Side-chain replacements in a nanobody against a Cupriavidus EnvC family protein

The target was a murein hydrolase activator EnvC family protein from an unclassified Cupriavidus.

Target sequence: SASRPPASSIRLQWPADGRVTAGFSPPASKGLSIAVPANGTVRAAAAGRAIHVGNLRGYGMLVIVKHSDDWLTVYGNLDQPLVTEGAQVSAGQDVGRMGASPSELHFEVRGNGKPVDPAAYLPSRG

Starting nanobody, numbered sequentially along the chain: QVQLQESGGGLVQPGGSLRLSCAASGTTSSMYYFGWYRQAPGKERELVASILHGDFTIYAESVEGRFTISRDNVKNTLYLQMNSLKPEDTAMYYCRDFVRQSWGQGTQVTVSS

This is the structural model for those sequences.
């Protein structure tokens, strides 16, 4: 179901152009899986600061962007980060690159630390 | 301003344990968005563990299962429990406040037989 966020909601842009291959279904999936071509880039869904760049078991190489006290986005299963920790990023700025084989970006939106359905904060896609 | 003070480092034999502490002063807010980094001689500083908003924790693959990050919001203190220590864990360990981009001065951990 699609519950609307509060008036302090965030508006995001898609971090990658590919098809969503798996949707938000906690606890099994805490975000979206998005197909990305080999060597494809992944973009920040909104402006913010890269507060974490590193590996996490189950996420692979990941970048986390803090947009506000309430909102984070997580970009997992990257091959290479394209930002350093502490960097300010603009909406649409490249934050990571996928590897030499086609793979899936793992994308989460977190409100107050809890995963939420990213579809509620992204533009509609046909 | 926040000031960060690490403690708990020392010399320990392989297989041993240490608990690092990082006391934060100059803030009354919860210990959100903090992490531990380490730097071995001749190497770049690397992330060891982070604790973010809620119970969201992140560990470097090399320490997962051996190290645990935690916080005490009443004491404004961040902890790193380090078990099953290896010579490769030898480094200066730093506490970092991600929001204020502050670093502590570090505490040395040496794992040697």
């Amino acid at each position: 179901s699609a519950s609307r966020p509060p008036a302090s909601s965030i508006r995001l842009q898609w971090p990658a152009d590919g098809r969503v291959t798996a949707g938000f279904s906690p606890p099994a999936s805490k975000g979206l899986s998005i197909a990305v071509p080999a060597n494809g880039t992944v973009r920040a869904a909104a402006a913010g600061r890269a507060i974490h760049v590193g590996n996490l078991r189950g996420y692979g190489m990941l970048v986390i962007v803090k947009h506000s006290d309430d909102w984070l986005t997580v970009y997992g299963n990257l091959d290479q980060p394209l930002v350093t920790e502490g960097a300010q990023v603009s909406a649409g700025q490249d934050v990571g690159r996928m590897g030499a084989s086609p793979s899936e970006l793992h994308f989460e939106v977190r409100g107050n630390g809890k995963p939420v359905d990213p579809a509620a904060y992204l533009p509609s896609r046909g | 301003q926040v000031q960060l003070q690490e403690s708990g480092g020392g010399l320990v034999q392989p297989g041993g344990s240490l608990r690092l502490s990082c006391a934060a002063s100059g803030t009354t807010s919860s210990m959100y968005y903090f992490g531990w980094y380490r730097q071995a001689p001749g190497k770049e500083r690397e992330l060891v563990a982070s604790i973010l908003h809620g119970d969201f924790t992140i560990y470097a693959e090399s320490v997962e299962g051996r190290f645990t990050i935690s916080r005490d919001n009443v004491k404004n203190t961040l902890y790193l429990q380090m078990n099953s220590l290896k010579p490769e864990d030898t480094a200066m360990y730093y506490c970092r406040d991600f929001v204020r981009q502050s670093w502590g001065q570090g505490t040395q951990v040496t794992v040697s037989s």

All structures and binding effects described here were predicted by computation, not measured.

1. The Q101I replacement, in CDR3, was predicted to hurt binding. Glutamine had lain against target R49 and hydrogen bonded to it, which an isoleucine side chain cannot do. The mutant could not be placed reliably on the target, and the starting design remained the parent sequence.

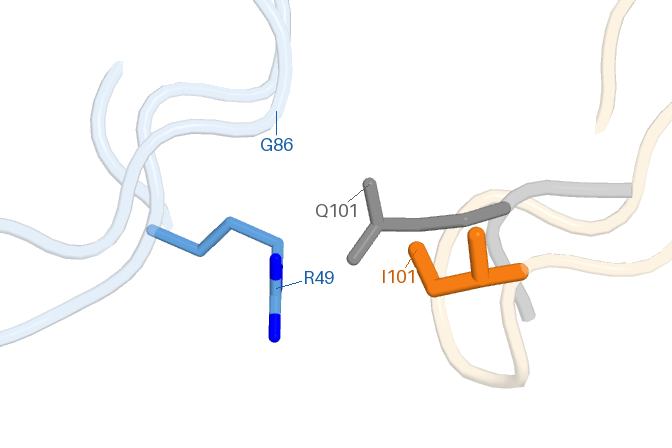
Q101I near target R49 and G86, with the old side chain gray, the new one orange and target residues blue. In every panel, a dashed line is a polar contact in that particular model; the text goes by what most predictions agree on, which may be fewer bonds.

2. Mutant F56D, in CDR2, had far lower predicted affinity than the parent sequence. The phenylalanine ring had rested on target I64, V74 and R110, whereas the mutant had no dependable binding mode. Aspartate could in principle pair with arginine, but a small charged group probably made a poor cover for the two aliphatic residues.

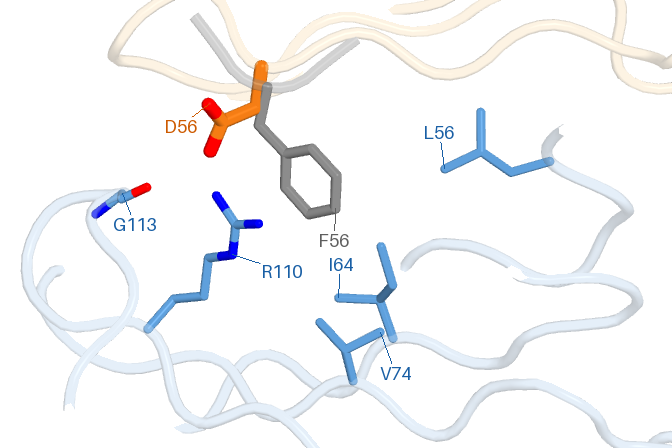
F56D laid onto the parent's pose, with target L56, I64, V74, R110 and G113.

3. In the modelled complex, the CDR2 mutant I58K bound less favorably than the parent sequence. Isoleucine had touched target H52 and L56. The mutant's placement was uncertain, but bringing a charge into that largely nonpolar contact was a plausible cost.

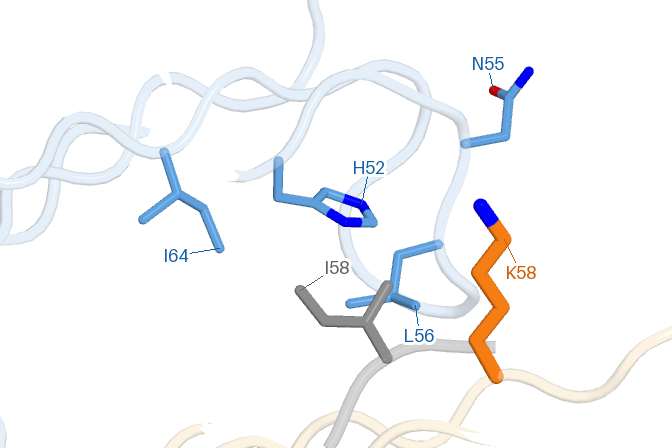
I58K with target H52, N55, L56 and I64.

4. Against the parent sequence, Q101D was predicted to leave the nanobody a poorer binder. Exchanging glutamine's hydrogen bond to target R49 for a salt bridge looked chemically reasonable, yet no convincing complex emerged. The shorter aspartate may have lacked the necessary reach.

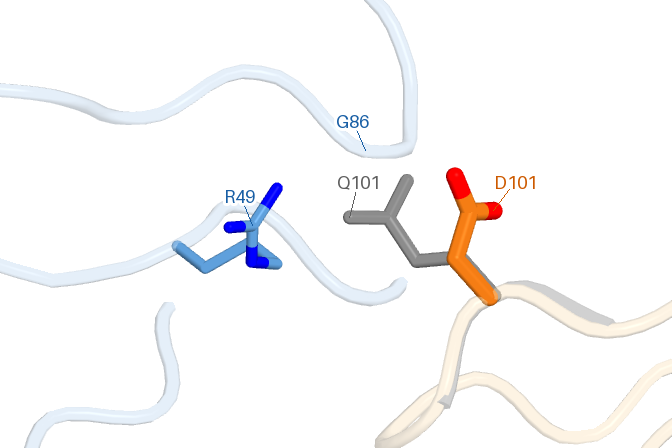
Q101D laid onto the parent's pose, beside target R49 and G86.

5. Judged against the parent sequence, Y33Q in CDR1 greatly diminished predicted binding. Tyrosine had covered target I51, K66 and L72, and without it the nanobody's position was unresolved. Glutamine presumably could not supply the broad surface of the ring.

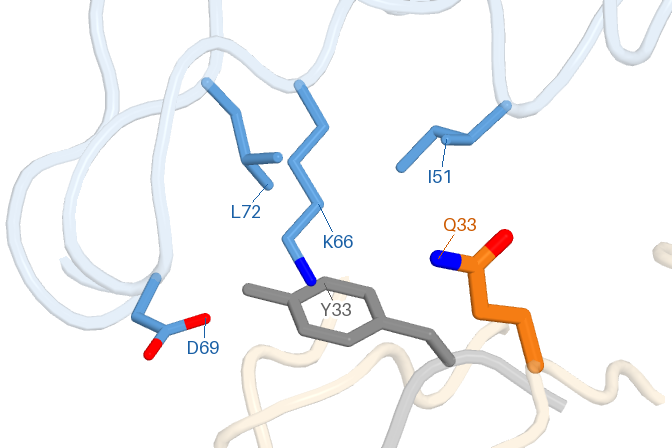
Y33Q with target I51, K66, D69 and L72.

6. The H53K replacement, in CDR2, was predicted to help binding greatly. Histidine had contacted target N112 and G113, with a hydrogen bond to the N112 backbone. Lysine kept both neighbors, still hydrogen bonded to N112, and added salt bridges to target D69 and D70, so its long, positive side chain appeared well matched to this acidic loop. Binder S50 also gained a hydrogen bond to target H52, and binder F98 settled against that same histidine. This mutant became the parent sequence.

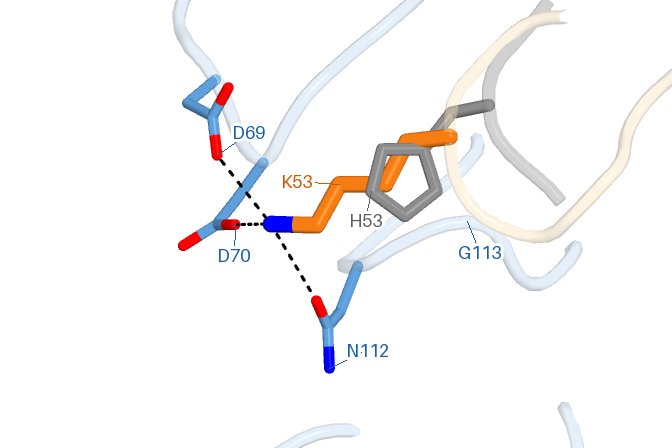
H53K with target D69, D70, N112 and G113.

7. The mutant combining L52F in CDR2 with R96I in CDR3 had far lower predicted affinity than the parent sequence. Leucine had nestled among target I51, H52, I64 and L72, while arginine had formed a salt bridge with target E85 that isoleucine could not make. No trustworthy arrangement was found, and this mutant alone could not apportion the blame.

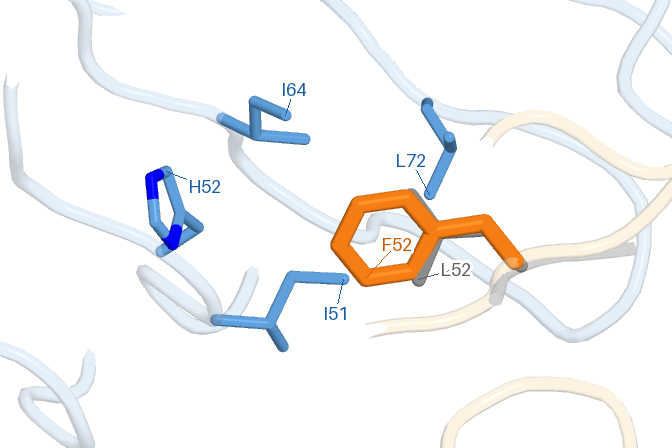
L52F in the double mutant, with target I51, H52, I64 and L72.

8. Modelled with the target, the single mutant L52F bound far less favorably than the parent sequence. Phenylalanine retained target I51, H52 and I64 but lost L72. Binder S50 also lost its hydrogen bond to target H52, although binder K53 gained one to the backbone of target D69. L52F was therefore damaging even without R96I, perhaps because the ring was too bulky for the site.

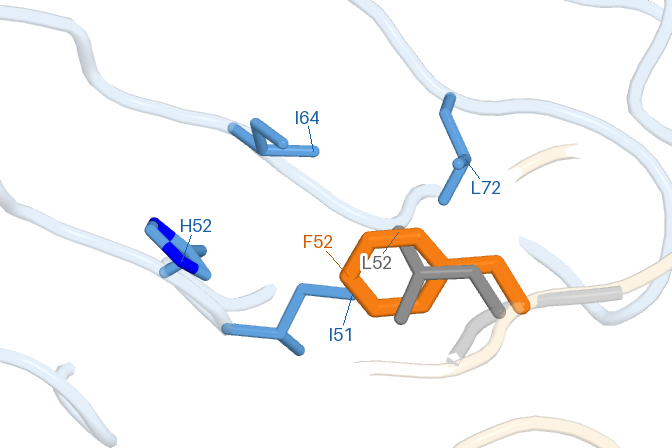
L52F alone, with target I51, H52, I64 and L72.

9. Together, K53L and Q101F were predicted to make a much poorer binder than the parent sequence. The nanobody docked differently: its residue 53 left target D69, D70, N112 and G113 for L56, Y59, I64 and R110. Binder F101 lay against target R49, I51 and K66 without glutamine's hydrogen bond. The new packing apparently could not repay the lost polar bonds, though neither replacement was tested alone.

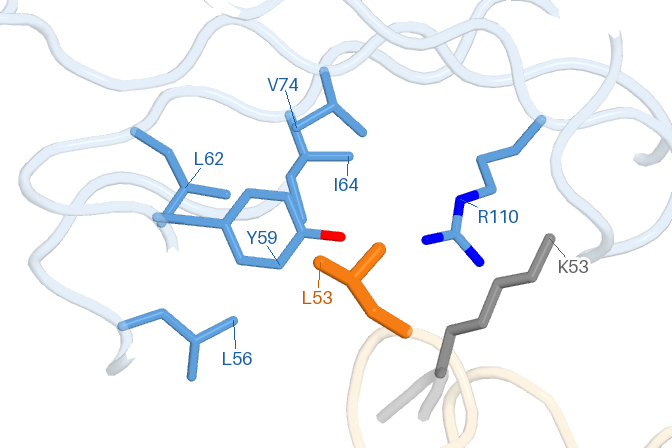
K53L with the parent laid onto the new pose, showing target L56, Y59, L62, I64, V74 and R110.

10. Compared with the parent sequence, F56W conferred improved predicted binding. Tryptophan preserved the contacts with target I64, V74 and R110 and extended to target Y59, although binder L52 lost touch with target L72. Considered alongside F56D, this suggested that the patch rewarded a broad aromatic surface. F56W joined H53K in the parent sequence.

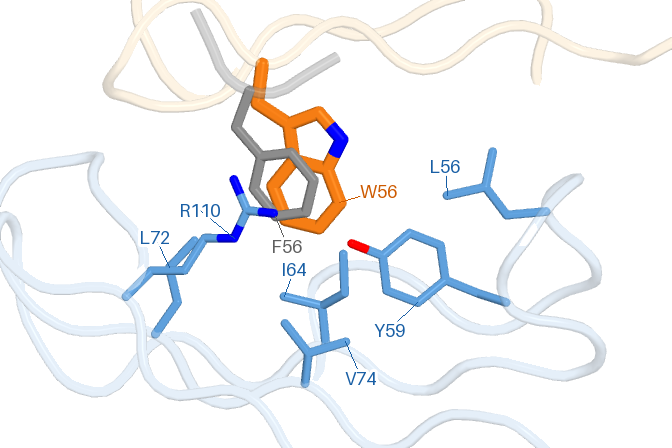
F56W with target L56, Y59, I64, L72, V74 and R110.

11. The L52F replacement, now made alongside W56, was predicted to hurt binding. Leucine had touched target I51 and H52, whereas phenylalanine touched H52 and I64. Binder L47 and I58 picked up target L56 and Y59, respectively, but binder Q101 lost its packing against target R49. At target D69, binder K53 traded its salt bridge for a backbone hydrogen bond, and binder Y33 lost its own bond to that backbone. The larger ring seemed to unsettle its neighbors, and leucine stayed.

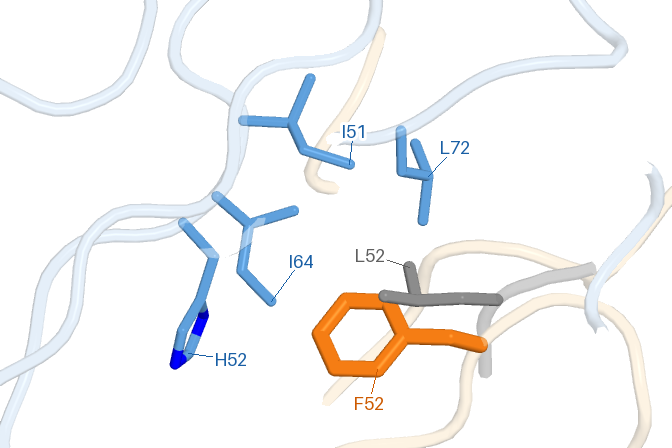
L52F in the W56 background, with target I51, H52, I64 and L72.

12. Predicted affinity for the CDR3 mutant V99I was lower than for the parent sequence. Valine had leaned on target K66, which the larger isoleucine only grazed. Because binder Q101 meanwhile gained a hydrogen bond to target R49, the contacts did not clearly explain the decline.

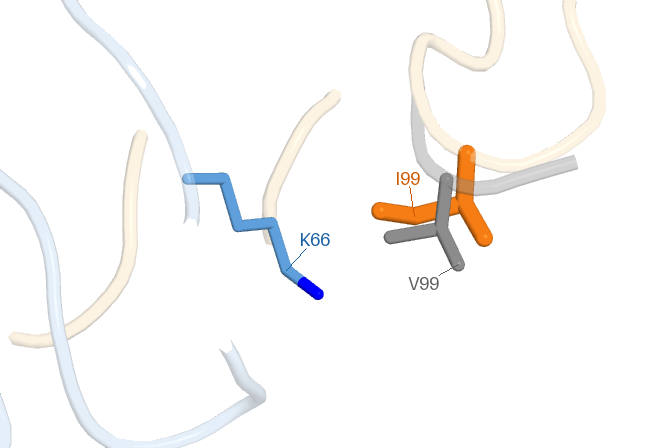
V99I beside target K66.

13. In the computed complex, mutant Y33R bound much less favorably than the parent sequence. Tyrosine had covered target I51, K66 and L72 and hydrogen bonded to the backbone of target D69, while the mutant found no well-defined position. Repulsion from K66 may have contributed, but the similar result with neutral glutamine pointed to the missing ring.

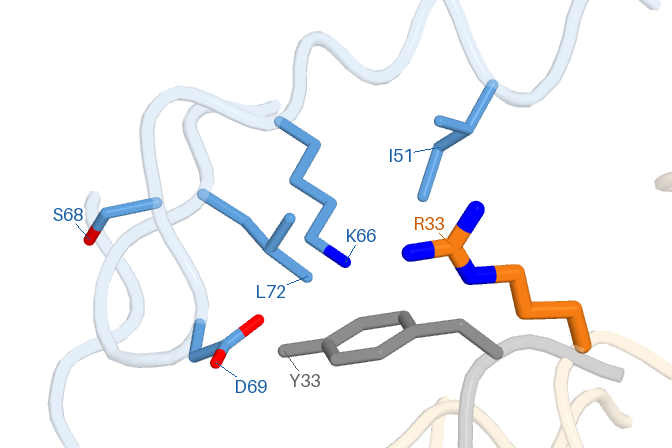
Y33R with target I51, K66, S68, D69 and L72.

14. Against the parent sequence, S30N in CDR1 plus I58L in CDR2 was predicted to yield a better binder. Neither serine nor asparagine at position 30 made lasting contact with the target. Residue 58 kept target L56 and exchanged target H52 for Y59. Binder L47 gained contact with target L56, binder S50 packed against target H52, and the binder's own Y59 formed a backbone-to-backbone hydrogen bond with target R57. Leucine's different branching may have allowed a closer fit, but the two effects were not separated. Both replacements entered the parent sequence.

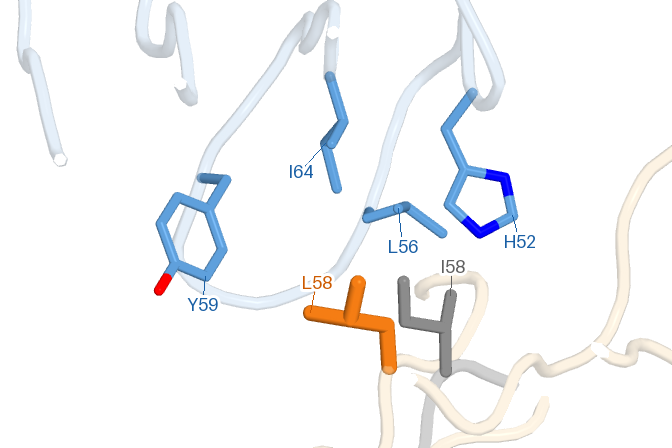
I58L with target H52, L56, Y59 and I64.

15. Judged against the parent sequence, K53M sharply diminished predicted binding. Methionine lay against target D70, L72, N112 and G113, but without lysine's salt bridges or hydrogen bond. The salt bridge from binder R96 to target E85 also disappeared, as did the packing of binder S50 against target H52. Since methionine is similar in length to lysine, the charge was probably what mattered.

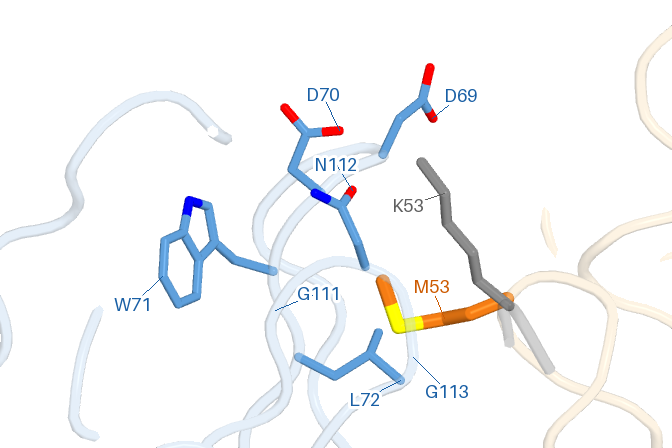
K53M with target D69, D70, W71, L72, G111, N112 and G113.

16. Pairing F34M in CDR1 with K53P was predicted to hurt binding severely. Position 34 had no stable target contact before or after, while proline gave up lysine's polar bonds and merely brushed target L72 and G113. The nanobody shifted, and its Y33 gained target H52 but lost K66, L72 and the bond to the D69 backbone. Losing lysine was a likely cause, given K53M, although proline's rigidity or F34M could have contributed.

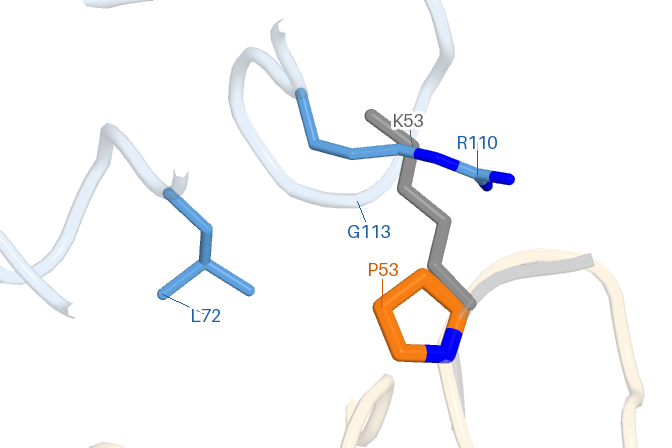
K53P with the parent laid onto the new pose, showing target L72, R110 and G113.

The best design overall was mutant 14, carrying S30N, H53K, F56W and I58L. It was predicted to bind far better than the starting nanobody, and its interface was modelled with confidence.

Final sequence: QVQLQESGGGLVQPGGSLRLSCAASGTTSNMYYFGWYRQAPGKERELVASILKGDWTLYAESVEGRFTISRDNVKNTLYLQMNSLKPEDTAMYYCRDFVRQSWGQGTQVTVSS

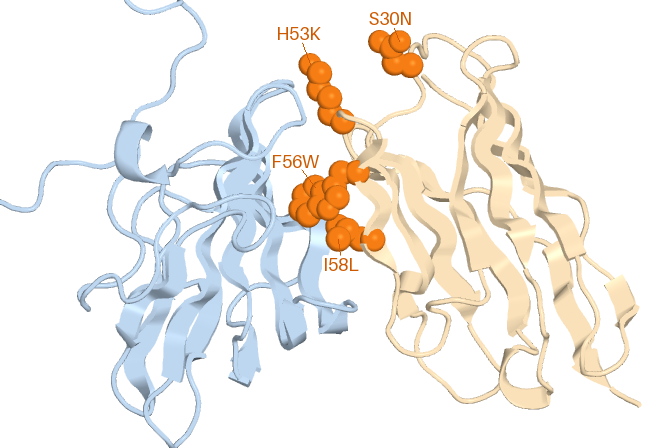
The whole final complex, with the target pale blue, the binder pale orange and side chains that differ from the start as orange spheres.

Against this target, the predictions favored a well-fitted hydrophobic center bordered by complementary polar groups. At the center, they preferred tyrosine at binder position 33 over target I51, K66 and L72, and a large aromatic at 56 over target Y59, I64, L72, V74 and R110. Leucine suited binder position 52, and an aliphatic side chain suited 58. At the border, the clearest preference was for lysine at 53, facing target D69 and D70. Glutamine was favored at 101, beside target R49, and valine at 99. Binder Y37 and R96 engaged target E85, though neither was tested alone.

The predictions argued against removing the rings at binder positions 33 and 56, losing the positive charge at 53, enlarging 52 to phenylalanine, or placing lysine at 58. They also disfavored aspartate at 56 or 101, despite a target arginine near each.